# Substitutions in a nanobody against a chytrid ADF-H domain

Target, an ADF-H domain-containing protein from Chytridiomycetes: MIYMLKHSRKAKSNAALILKIDIQSLTVIKDQFFDDAALADIAEELPDSTPRFLVVSYEMKHRDGRISYPLVGIYYNPTGSSTNNRMLYASTSSHLFQKADITGKVFDVTDPEELTDEWMIQKLEASLTRP

Starting nanobody, numbered sequentially along its chain: QVQLAESGGGLVQAGGSLRLSCAASGRDSSLDMMGWFRQAPGKERDFVAGIIGEVGITYYADSVKGRFTITRDNYKNTLYLQMDSLKPEDTAVYYCKGVSFAGLGRLPIEVWGQGTLVTVSS

Predicted complex (target, then binder):
């Protein structure tokens, strides 16, 4: 799954993978994949009352003109989620992202409207200045 | 690397009970998800019950809810399925499934047992 993000088109735009836990098959599956999307478009596809895991290859434009594509993990946990869903996703999120080698760049989102370029840049800059 | 071995299947009359066991062995036998599936003759393999995460949140198919109970003994690395009030339509080969996360860039590692036959006579 992350391999698709790192190698898909090597695009000059955002790529994203939305994952969900599928009870009927008892595994983690792809919910949706974006090869070229603004964060707002990705946010529109997030459900109102069910958590998701997101992995985003974000096109980050730096002040010196350099462009990078950091990989960001997002734990989307909307306030409308049932207690069972919140517990289910919370109990698996750290292990899932830890095995994905995205430690240090995993952020929580509870409202799709939080997922903006301003928010992302602020989070990434704060993450990069840490020791 | 992880191996699953089911036991406890057999023939039972309707209304009876059985307890299935699934022993996990090998390296990294602490699985992120475990569960039971069943396959009746000529049908697809269907979800029966699952237990997910370290807390052990349980899920059941509607057809078995209230009659079946899934439990896990983490010390023995063994999954159980207590089946009560059995019906002829519960007749199937029951499979244990385990899932371990390998990372988001990799497919989850899925392992299946060999299956154990449960026959419920009317």
């Amino acid at each position: 799954m992350i391999y698709m993000l790192k190698h898909s088109r090597k695009a000059k735009s955002n790529a994203a993978l939305i994952l969900k836990i599928d009870i009927q098959s008892l595994t983690v599956i792809k919910d949706q994949f974006f090869d070229d999307a603004a964060l707002a478009d990705i946010a529109e596809e997030l459900p109102d009352s069910t958590p998701r895991f997101l992995v985003v290859s974000y096109e980050m434009k730096h002040r010196d003109g350099r462009i990078s594509y950091p990989l960001v993990g997002i734990y989307y946990n909307p306030t409308g989620s049932s207690t069972n869903n919140r517990m289910l996703y919370a109990s698996t999120s750290s292990h899932l992202f830890q095995k994905a080698d995205i430690t240090g760049k995993v952020f929580d989102v509870t409202d799709p409207e939080e997922l903006t370029d301003e928010w992302m840049i602020q989070k990434l800059e704060a993450s990069l200045t840490r020791p | 690397q992880v191996q699953l071995a089911e036991s406890g299947g057999g023939l039972v009359q309707a209304g009876g009970s059985l307890r299935l066991s699934c022993a996990a062995s090998g390296r990294d036998s602490s699985l992120d998800m475990m569960g039971w599936f069943r396959q009746a003759p000529g049908k697809e393999r269907d979800f029966v019950a699952g237990i997910i995460g370290e807390v052990g949140i349980t899920y059941y198919a509607d057809s078995v809810k209230g009659r079946f109970t899934i439990t896990r003994d983490n010390y023995k690395n063994t999954l159980y399925l207590q089946m009560d009030s059995l019906k002829p339509e519960d007749t199937a080969v029951y499979y244990c499934k385990g899932v371990s996360f390998a990372g988001l860039g990799r497919l989850p590692i899925e392992v299946w047992g060999q299956g154990t036959l449960v026959t419920v006579s009317s």

All structures and outcomes described here come from computation rather than measurement, and real binding may differ.

## Trial 1: M33Y+Y59Q

The binder's M33 (CDR1) lies against target L26 and T27, and its Y59 (CDR2) against target I23 and L88. Following M33Y+Y59Q, predicted affinity decreases sharply from that of the starting sequence, which remains the working design. The variant cannot be placed reliably on the target. Tyrosine may be too bulky at 33, or glutamine too polar for the aliphatic patch facing 59.

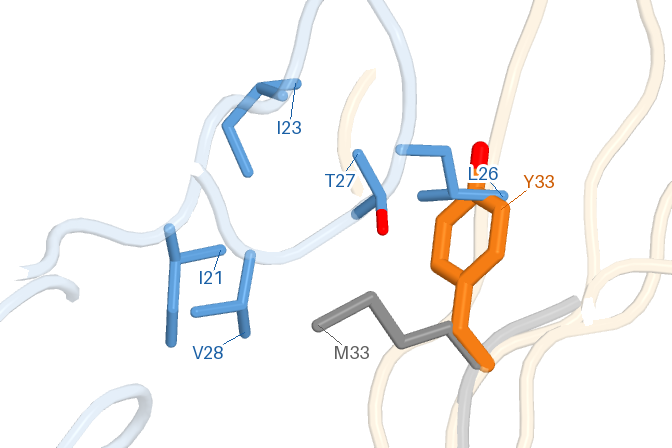
M33Y overlaid on the earlier pose near target I21, L26 and T27, with the old side chain gray, the new one orange and target residues blue. Each close-up shows one of several predicted models, with close polar atoms joined by dashes; some don't hold up in repeat predictions, and the text doesn't count them.

## Trial 2: I52R+K97N

Binder I52 (CDR2) touches target L26 and L88, while binder K97 (CDR3) hydrogen-bonds to the backbone of target S25. With the working design as the baseline, I52R+K97N greatly lowers predicted affinity and is discarded. No dependable complex emerges. Arginine would bring charge between leucines, and asparagine is probably too short to reach the target backbone.

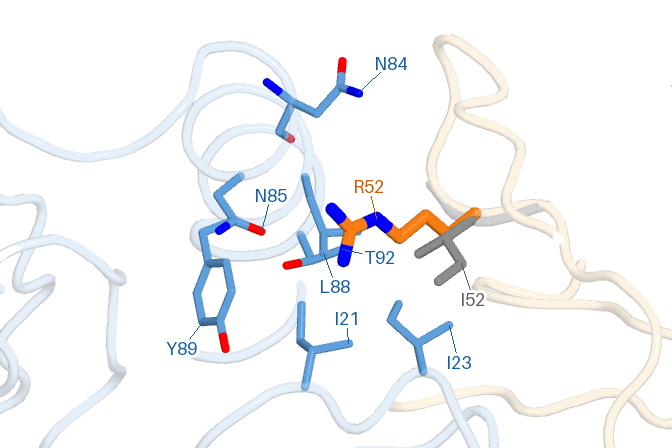
I52R overlaid on the earlier pose near target I21, I23, L88 and Y89.

## Trial 3: I57L+G103M

Binder I57 (CDR2) rests on target M87 and L88, and binder G103 (CDR3) grazes target K99 and A100. With I57L+G103M, the target is expected to be held more tightly, and this becomes the working design.

L57 keeps the same partners, while M103 finds no lasting contact. Binder K97 gains a hydrogen bond to the backbone of target L26, although binder S100 and F101 lose theirs to target K99. Leucine may fit the helix surface better, but the contacts do not clearly explain the gain.

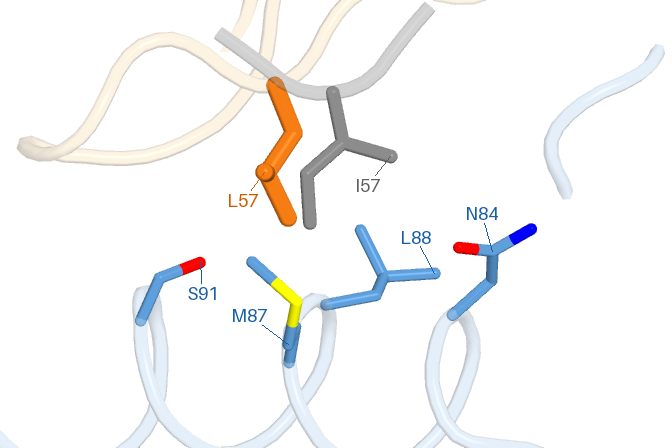
I57L beside target N84, M87, L88 and S91.

## Trial 4: M33L+G35S

In CDR1, binder M33 now touches target I21, L26 and T27, and binder G35 only brushes L26. For M33L+G35S, the predicted result is a large loss in binding, so the working design stands. The variant's position is uncertain. Branched leucine may not fit where flexible methionine does, or even a serine at 35 may crowd target L26.

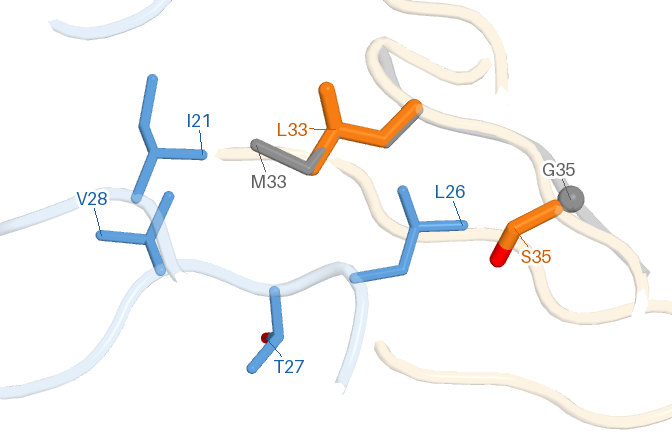
M33L+G35S overlaid on the earlier pose near target I21, L26, T27 and V28.

## Trial 5: I52P+F101L

Binder I52 meets target L26 and L88, and binder F101 (CDR3) spans target V28, T92, L96 and K99. Set against the working design, I52P+F101L is about indistinguishable in predicted binding and is not adopted.

L101 retains only target V28 and L96, and binder K97 loses its bond to target L26. However, P52 adds target I23 to its partners, and binder L57 reaches target N84. New packing in CDR2 may offset what the smaller side chain at 101 gives up.

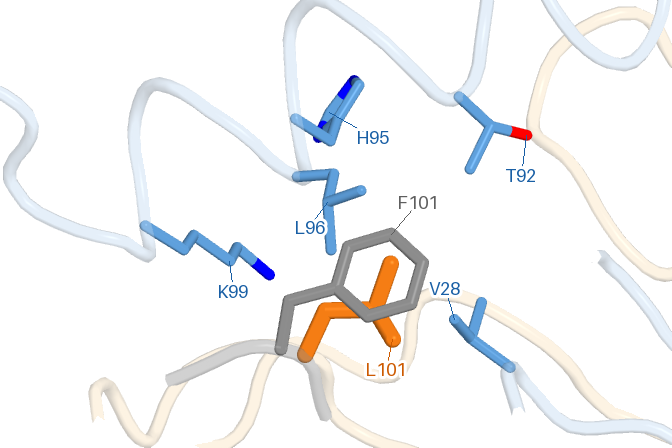
F101L beside target V28, T92, H95, L96 and K99.

## Trial 6: M33N+G53E

Binder M33 covers target I21, L26 and T27, while binder G53 (CDR2) makes glancing contact with target S91 and T92. Predicted affinity following M33N+G53E decreases steeply, leaving the working design unchanged. No convincing binding mode appears. Asparagine is a poor match for a largely nonpolar patch, and glutamate may lack room against the target helix.

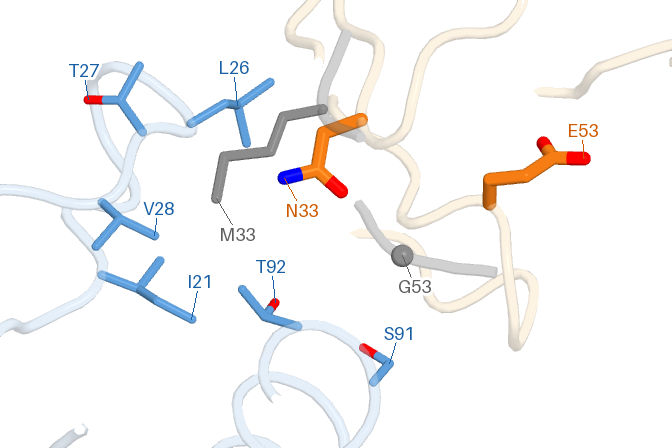
M33N+G53E near target I21, L26, S91 and T92.

## Trial 7: L104G+L107I

In CDR3, binder L104 touches target I2 and L96 and shares a backbone hydrogen bond with I2. Binder L107 skims target M1. L104G+L107I keeps predicted affinity near baseline, and the working design is retained.

G104 has no persistent contact, but I107 now lies against target I2. Position 107 may take over some of the packing, or the leucine at 104 may matter less than its contacts suggest.

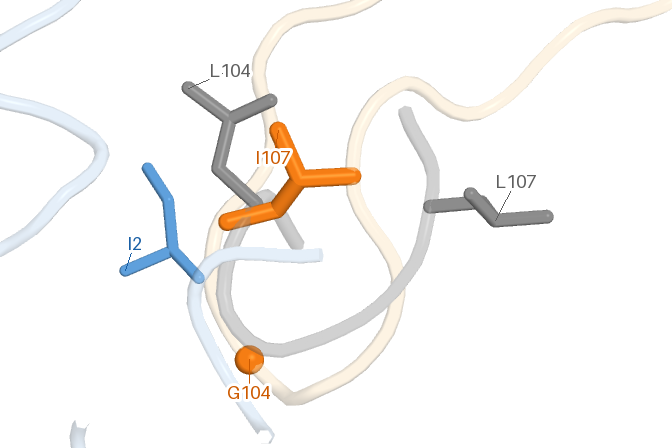
L104G+L107I near target I2, with the earlier binder overlaid on the new pose.

## Trial 8: E54T+F101L

Binder E54 (CDR2) just reaches target S91, and binder F101 lies across target V28, T92, L96 and K99. Should E54T+F101L be adopted, the target is predicted to be held more weakly, so the pair is set aside.

T54 brushes target H95, L101 keeps only target V28, and binder K97 again loses its bond to target L26. As in trial 5, leucine covers less than the aromatic ring, here perhaps with nothing to compensate.

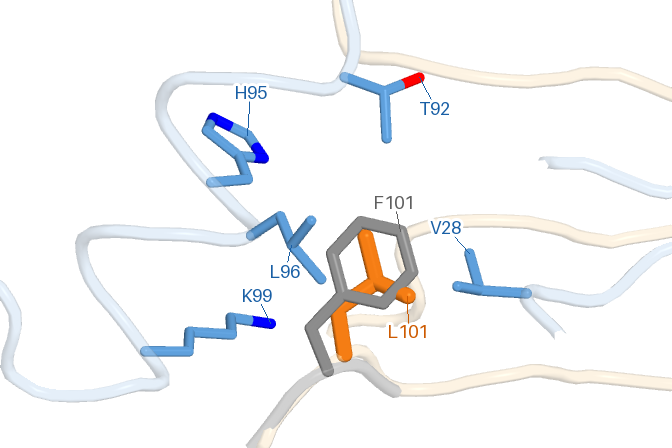
F101L beside target V28, T92, H95, L96 and K99.

## Trial 9: F101S+G105S

Binder F101 bridges target V28 and the helix carrying T92, L96 and K99. Binder G105 (CDR3) forms backbone hydrogen bonds with target M1 and Y3. Modelled binding of F101S+G105S shows a heavy loss relative to the working design, which is kept. The variant has no trustworthy placement. Serine cannot replace the ring's nonpolar surface, and the pairing at 105 may need glycine's flexibility.

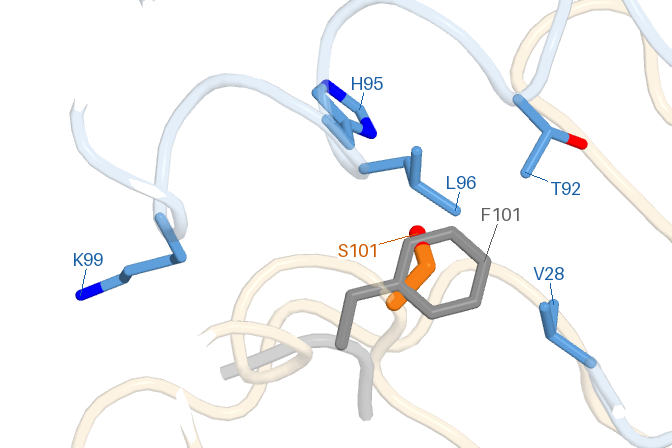
F101S near target V28, T92, H95, L96 and K99.

## Trial 10: G35W+P108L

Binder G35 sits at the edge of target L26, and binder P108 (CDR3) rests on target V28. Set against the working design, G35W+P108L is far inferior in predicted binding and is dropped. The complex is too uncertain to inspect. Tryptophan probably overfills the space at 35, which would mask any effect of leucine at 108.

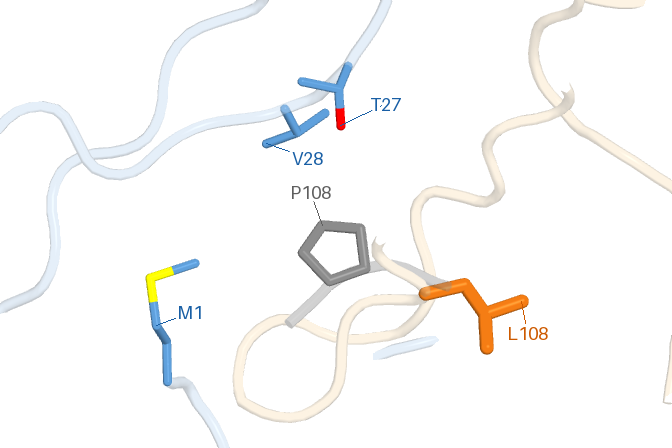
P108L overlaid on the earlier pose near target M1, T27 and V28.

## Trial 11: E54P+P108V

Binder E54 lightly touches target S91, and binder P108 contacts target V28. Following E54P+P108V, predicted affinity increases, making this the working design.

Both new residues keep their predecessors' contacts. Nearby, binder M103 settles on target K99, and binder L107 on target L19 and I29. Removing proline from CDR3 may let that loop lie closer, while adding one may steady CDR2, but their contributions cannot be separated.

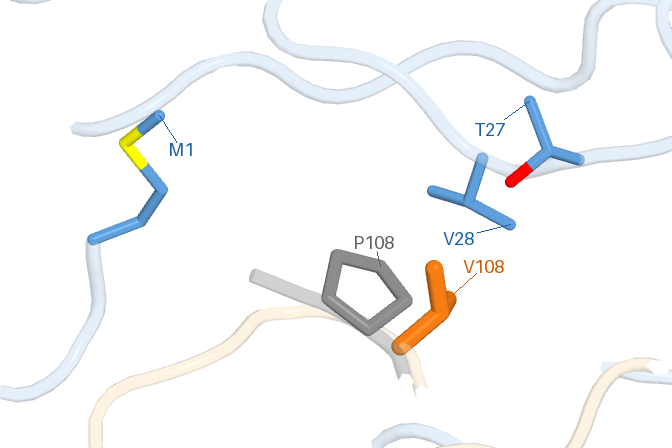
P108V beside target M1, T27 and V28.

## Trial 12: D32E+M33A

Binder D32 (CDR1) hydrogen-bonds to target H95, next to binder M33 on target I21, L26 and T27. Relative to the working design, D32E+M33A lowers predicted affinity severely and is not kept.

E32 touches H95 without the hydrogen bond, and A33 scarcely reaches L26. Binder K97 also loses its bond to target L26, and binder F101 its contact with target H95. Glutamate seems too long for the bonding geometry, and alanine too short to cover the patch.

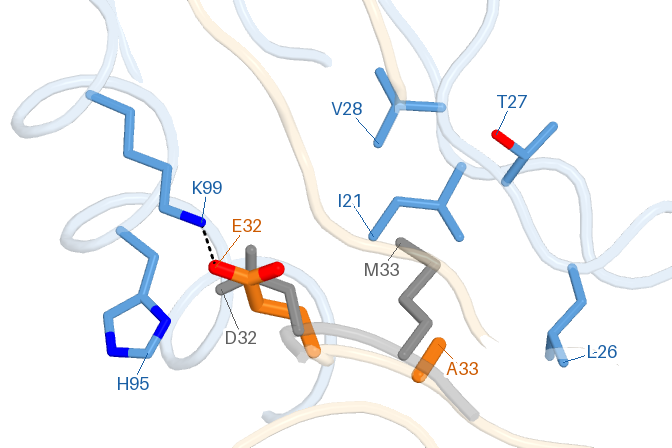
D32E+M33A beside target I21, L26, T27 and H95.

## Trial 13: L57D+K97E

Binder L57 leans on target M87 and L88, and binder K97 hydrogen-bonds to the backbone of target S25 and L26. With L57D+K97E, the target is expected to be held far more weakly, and the working design stays. No reliable arrangement is found. Aspartate would put charge on a hydrophobic surface, and glutamate cannot donate hydrogen bonds to the carbonyls that lysine presumably engages.

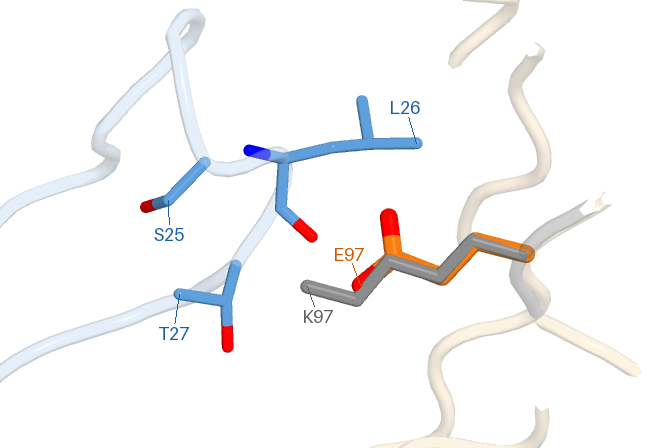
K97E overlaid on the earlier pose near target S25, L26 and T27.

## Trial 14: L31A+M103G

Binder L31 (CDR1) has no regular partner on the target, whereas binder M103 lies on target K99. For L31A+M103G, the predicted result is a gain in binding, and the pair enters the working design.

A31 also stays clear of the target, and the restored G103 grazes target K99 and A100. Binder L104 gains target V55 and A100, and binder L107 gains target I2. Glycine may help the loop seat these leucines, though an indirect effect of A31 is possible.

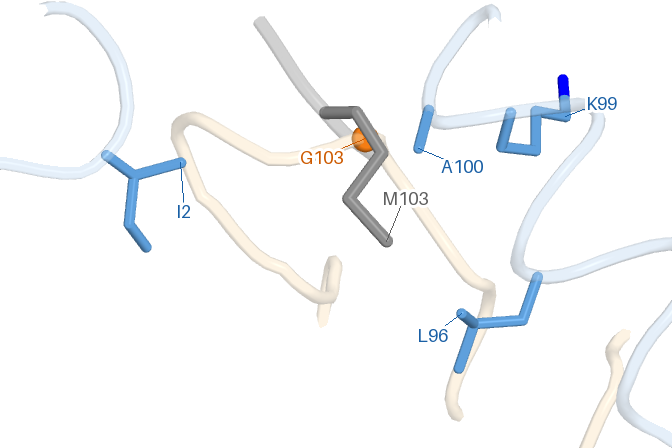
M103G beside target I2, L96, K99 and A100.

## Trial 15: L57T+V108I

Binder L57 covers target M87 and L88, and binder V108 meets target V28. Compared with the working design, L57T+V108I is much inferior in computed binding and is discarded.

T57 loses steady contact, and I108 only skims target T27 and V28. Binder L107 gains target L96, but binder Y59 loses a hydrogen bond to target N84, and binder L104 leaves target I2 and V55. Threonine is probably too small and polar, and isoleucine may displace CDR3.

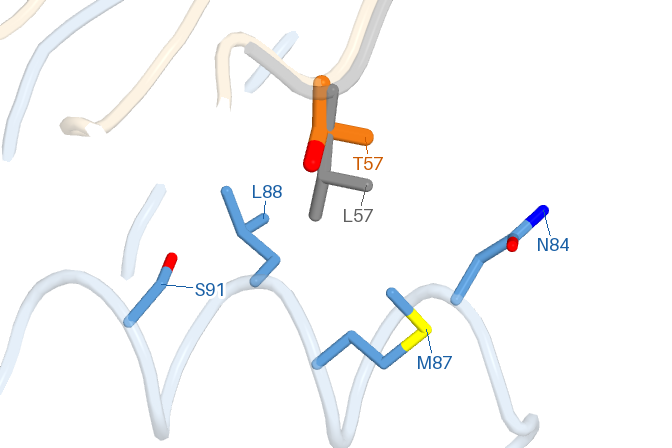
L57T near target N84, M87, L88 and S91.

## Trial 16: D28Q+G35L

Binder D28 (CDR1) makes no consistent contact, and binder G35 borders target L26. Predicted affinity following D28Q+G35L decreases greatly, so the working design is unchanged. The variant cannot be positioned with confidence. Crowding at 35 is the likelier cause, consistent with the serine and tryptophan variants, although none tests this position alone.

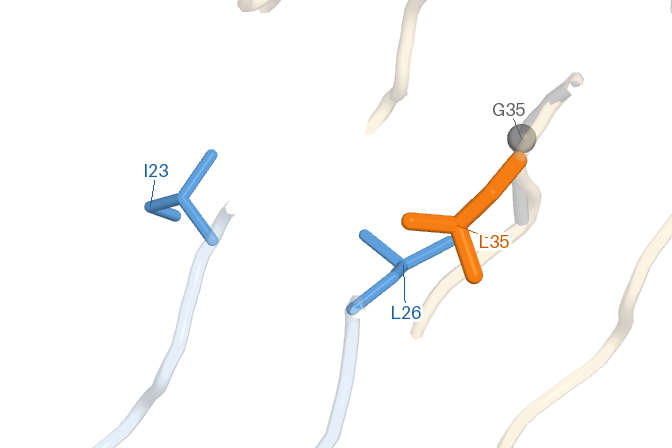
G35L overlaid on the earlier pose near target I23 and L26.

## Trial 17: Y59F+G103Y

Binder Y59 touches target I23, N84 and L88 and hydrogen-bonds to N84, while binder G103 brushes target K99 and A100. With the working design as the baseline, Y59F+G103Y lowers predicted affinity and is not adopted.

F59, lacking the hydroxyl, keeps I23 and L88 but loses N84. Y103 lies on target K99 and D101, while binder L104 loses target I2, V55 and A100. The missing hydrogen bond and a shifted loop could each contribute.

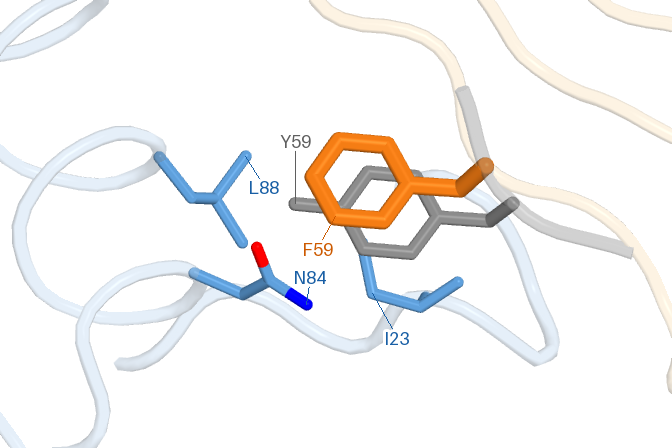
Y59F beside target I23, N84 and L88.

## Trial 18: V99A+L107W

Binder V99 (CDR3) lightly touches target L26 and T27, and binder L107 sits against target I2 and L19. Should V99A+L107W be adopted, the target is expected to be held much more weakly, so the working design stands.

A99 still grazes L26, but W107 finds no stable partner. Binder F47 gains target L26, yet binder M33 loses target I21, binder L104 loses target I2, and binder Y59 loses its bond to target N84. Tryptophan may be too large for its site, unsettling the wider interface.

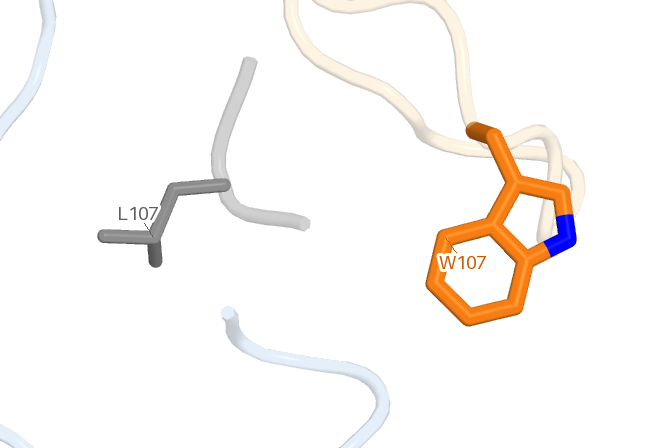
L107W, with the earlier binder overlaid on the new pose and no target residue close enough to draw.

## The final design

The best design overall comes from trial 14 and carries L31A+E54P+L57 in CDR1 and CDR2, the last from I57L, together with P108V in CDR3: QVQLAESGGGLVQAGGSLRLSCAASGRDSSADMMGWFRQAPGKERDFVAGIIGPVGLTYYADSVKGRFTITRDNYKNTLYLQMDSLKPEDTAVYYCKGVSFAGLGRLVIEVWGQGTLVTVSS

Its interface is modelled confidently, and its predicted binding is far better than that of the starting nanobody.

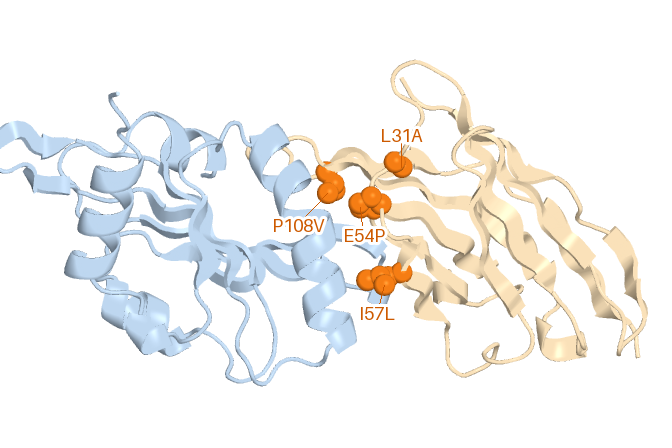
The final complex, with the target pale blue, the binder pale orange and side chains that differ from the start as orange spheres.

## What the target wants from a binder

Because substitutions come in pairs, individual preferences remain inferences. The predictions favor hydrophobic coverage around target L26 and L88: methionine at binder 33, a compact nonpolar residue at 52, leucine at 57 and tyrosine at 59. The untested framework residues F37 and F47 extend this surface over target I23 to L26.

In CDR3, they favor phenylalanine at 101 between target V28 and L96, valine at 108, and aliphatic side chains at 104 and 107 toward target I2, L19 and V55, although 104 appears more forgiving. Glycine at 103 and proline at 54 accompany predicted gains. The polar anchors to retain are binder D32 to target H95, Y59 to target N84, and K97 to the backbone of target S25 and L26. Binder E110, also untested, bonds to target T27.

The predictions argue against any side chain at binder 35, replacing M33 or K97, charged or small polar residues at 52, 57 and 101, and large aromatic rings at 103 and 107.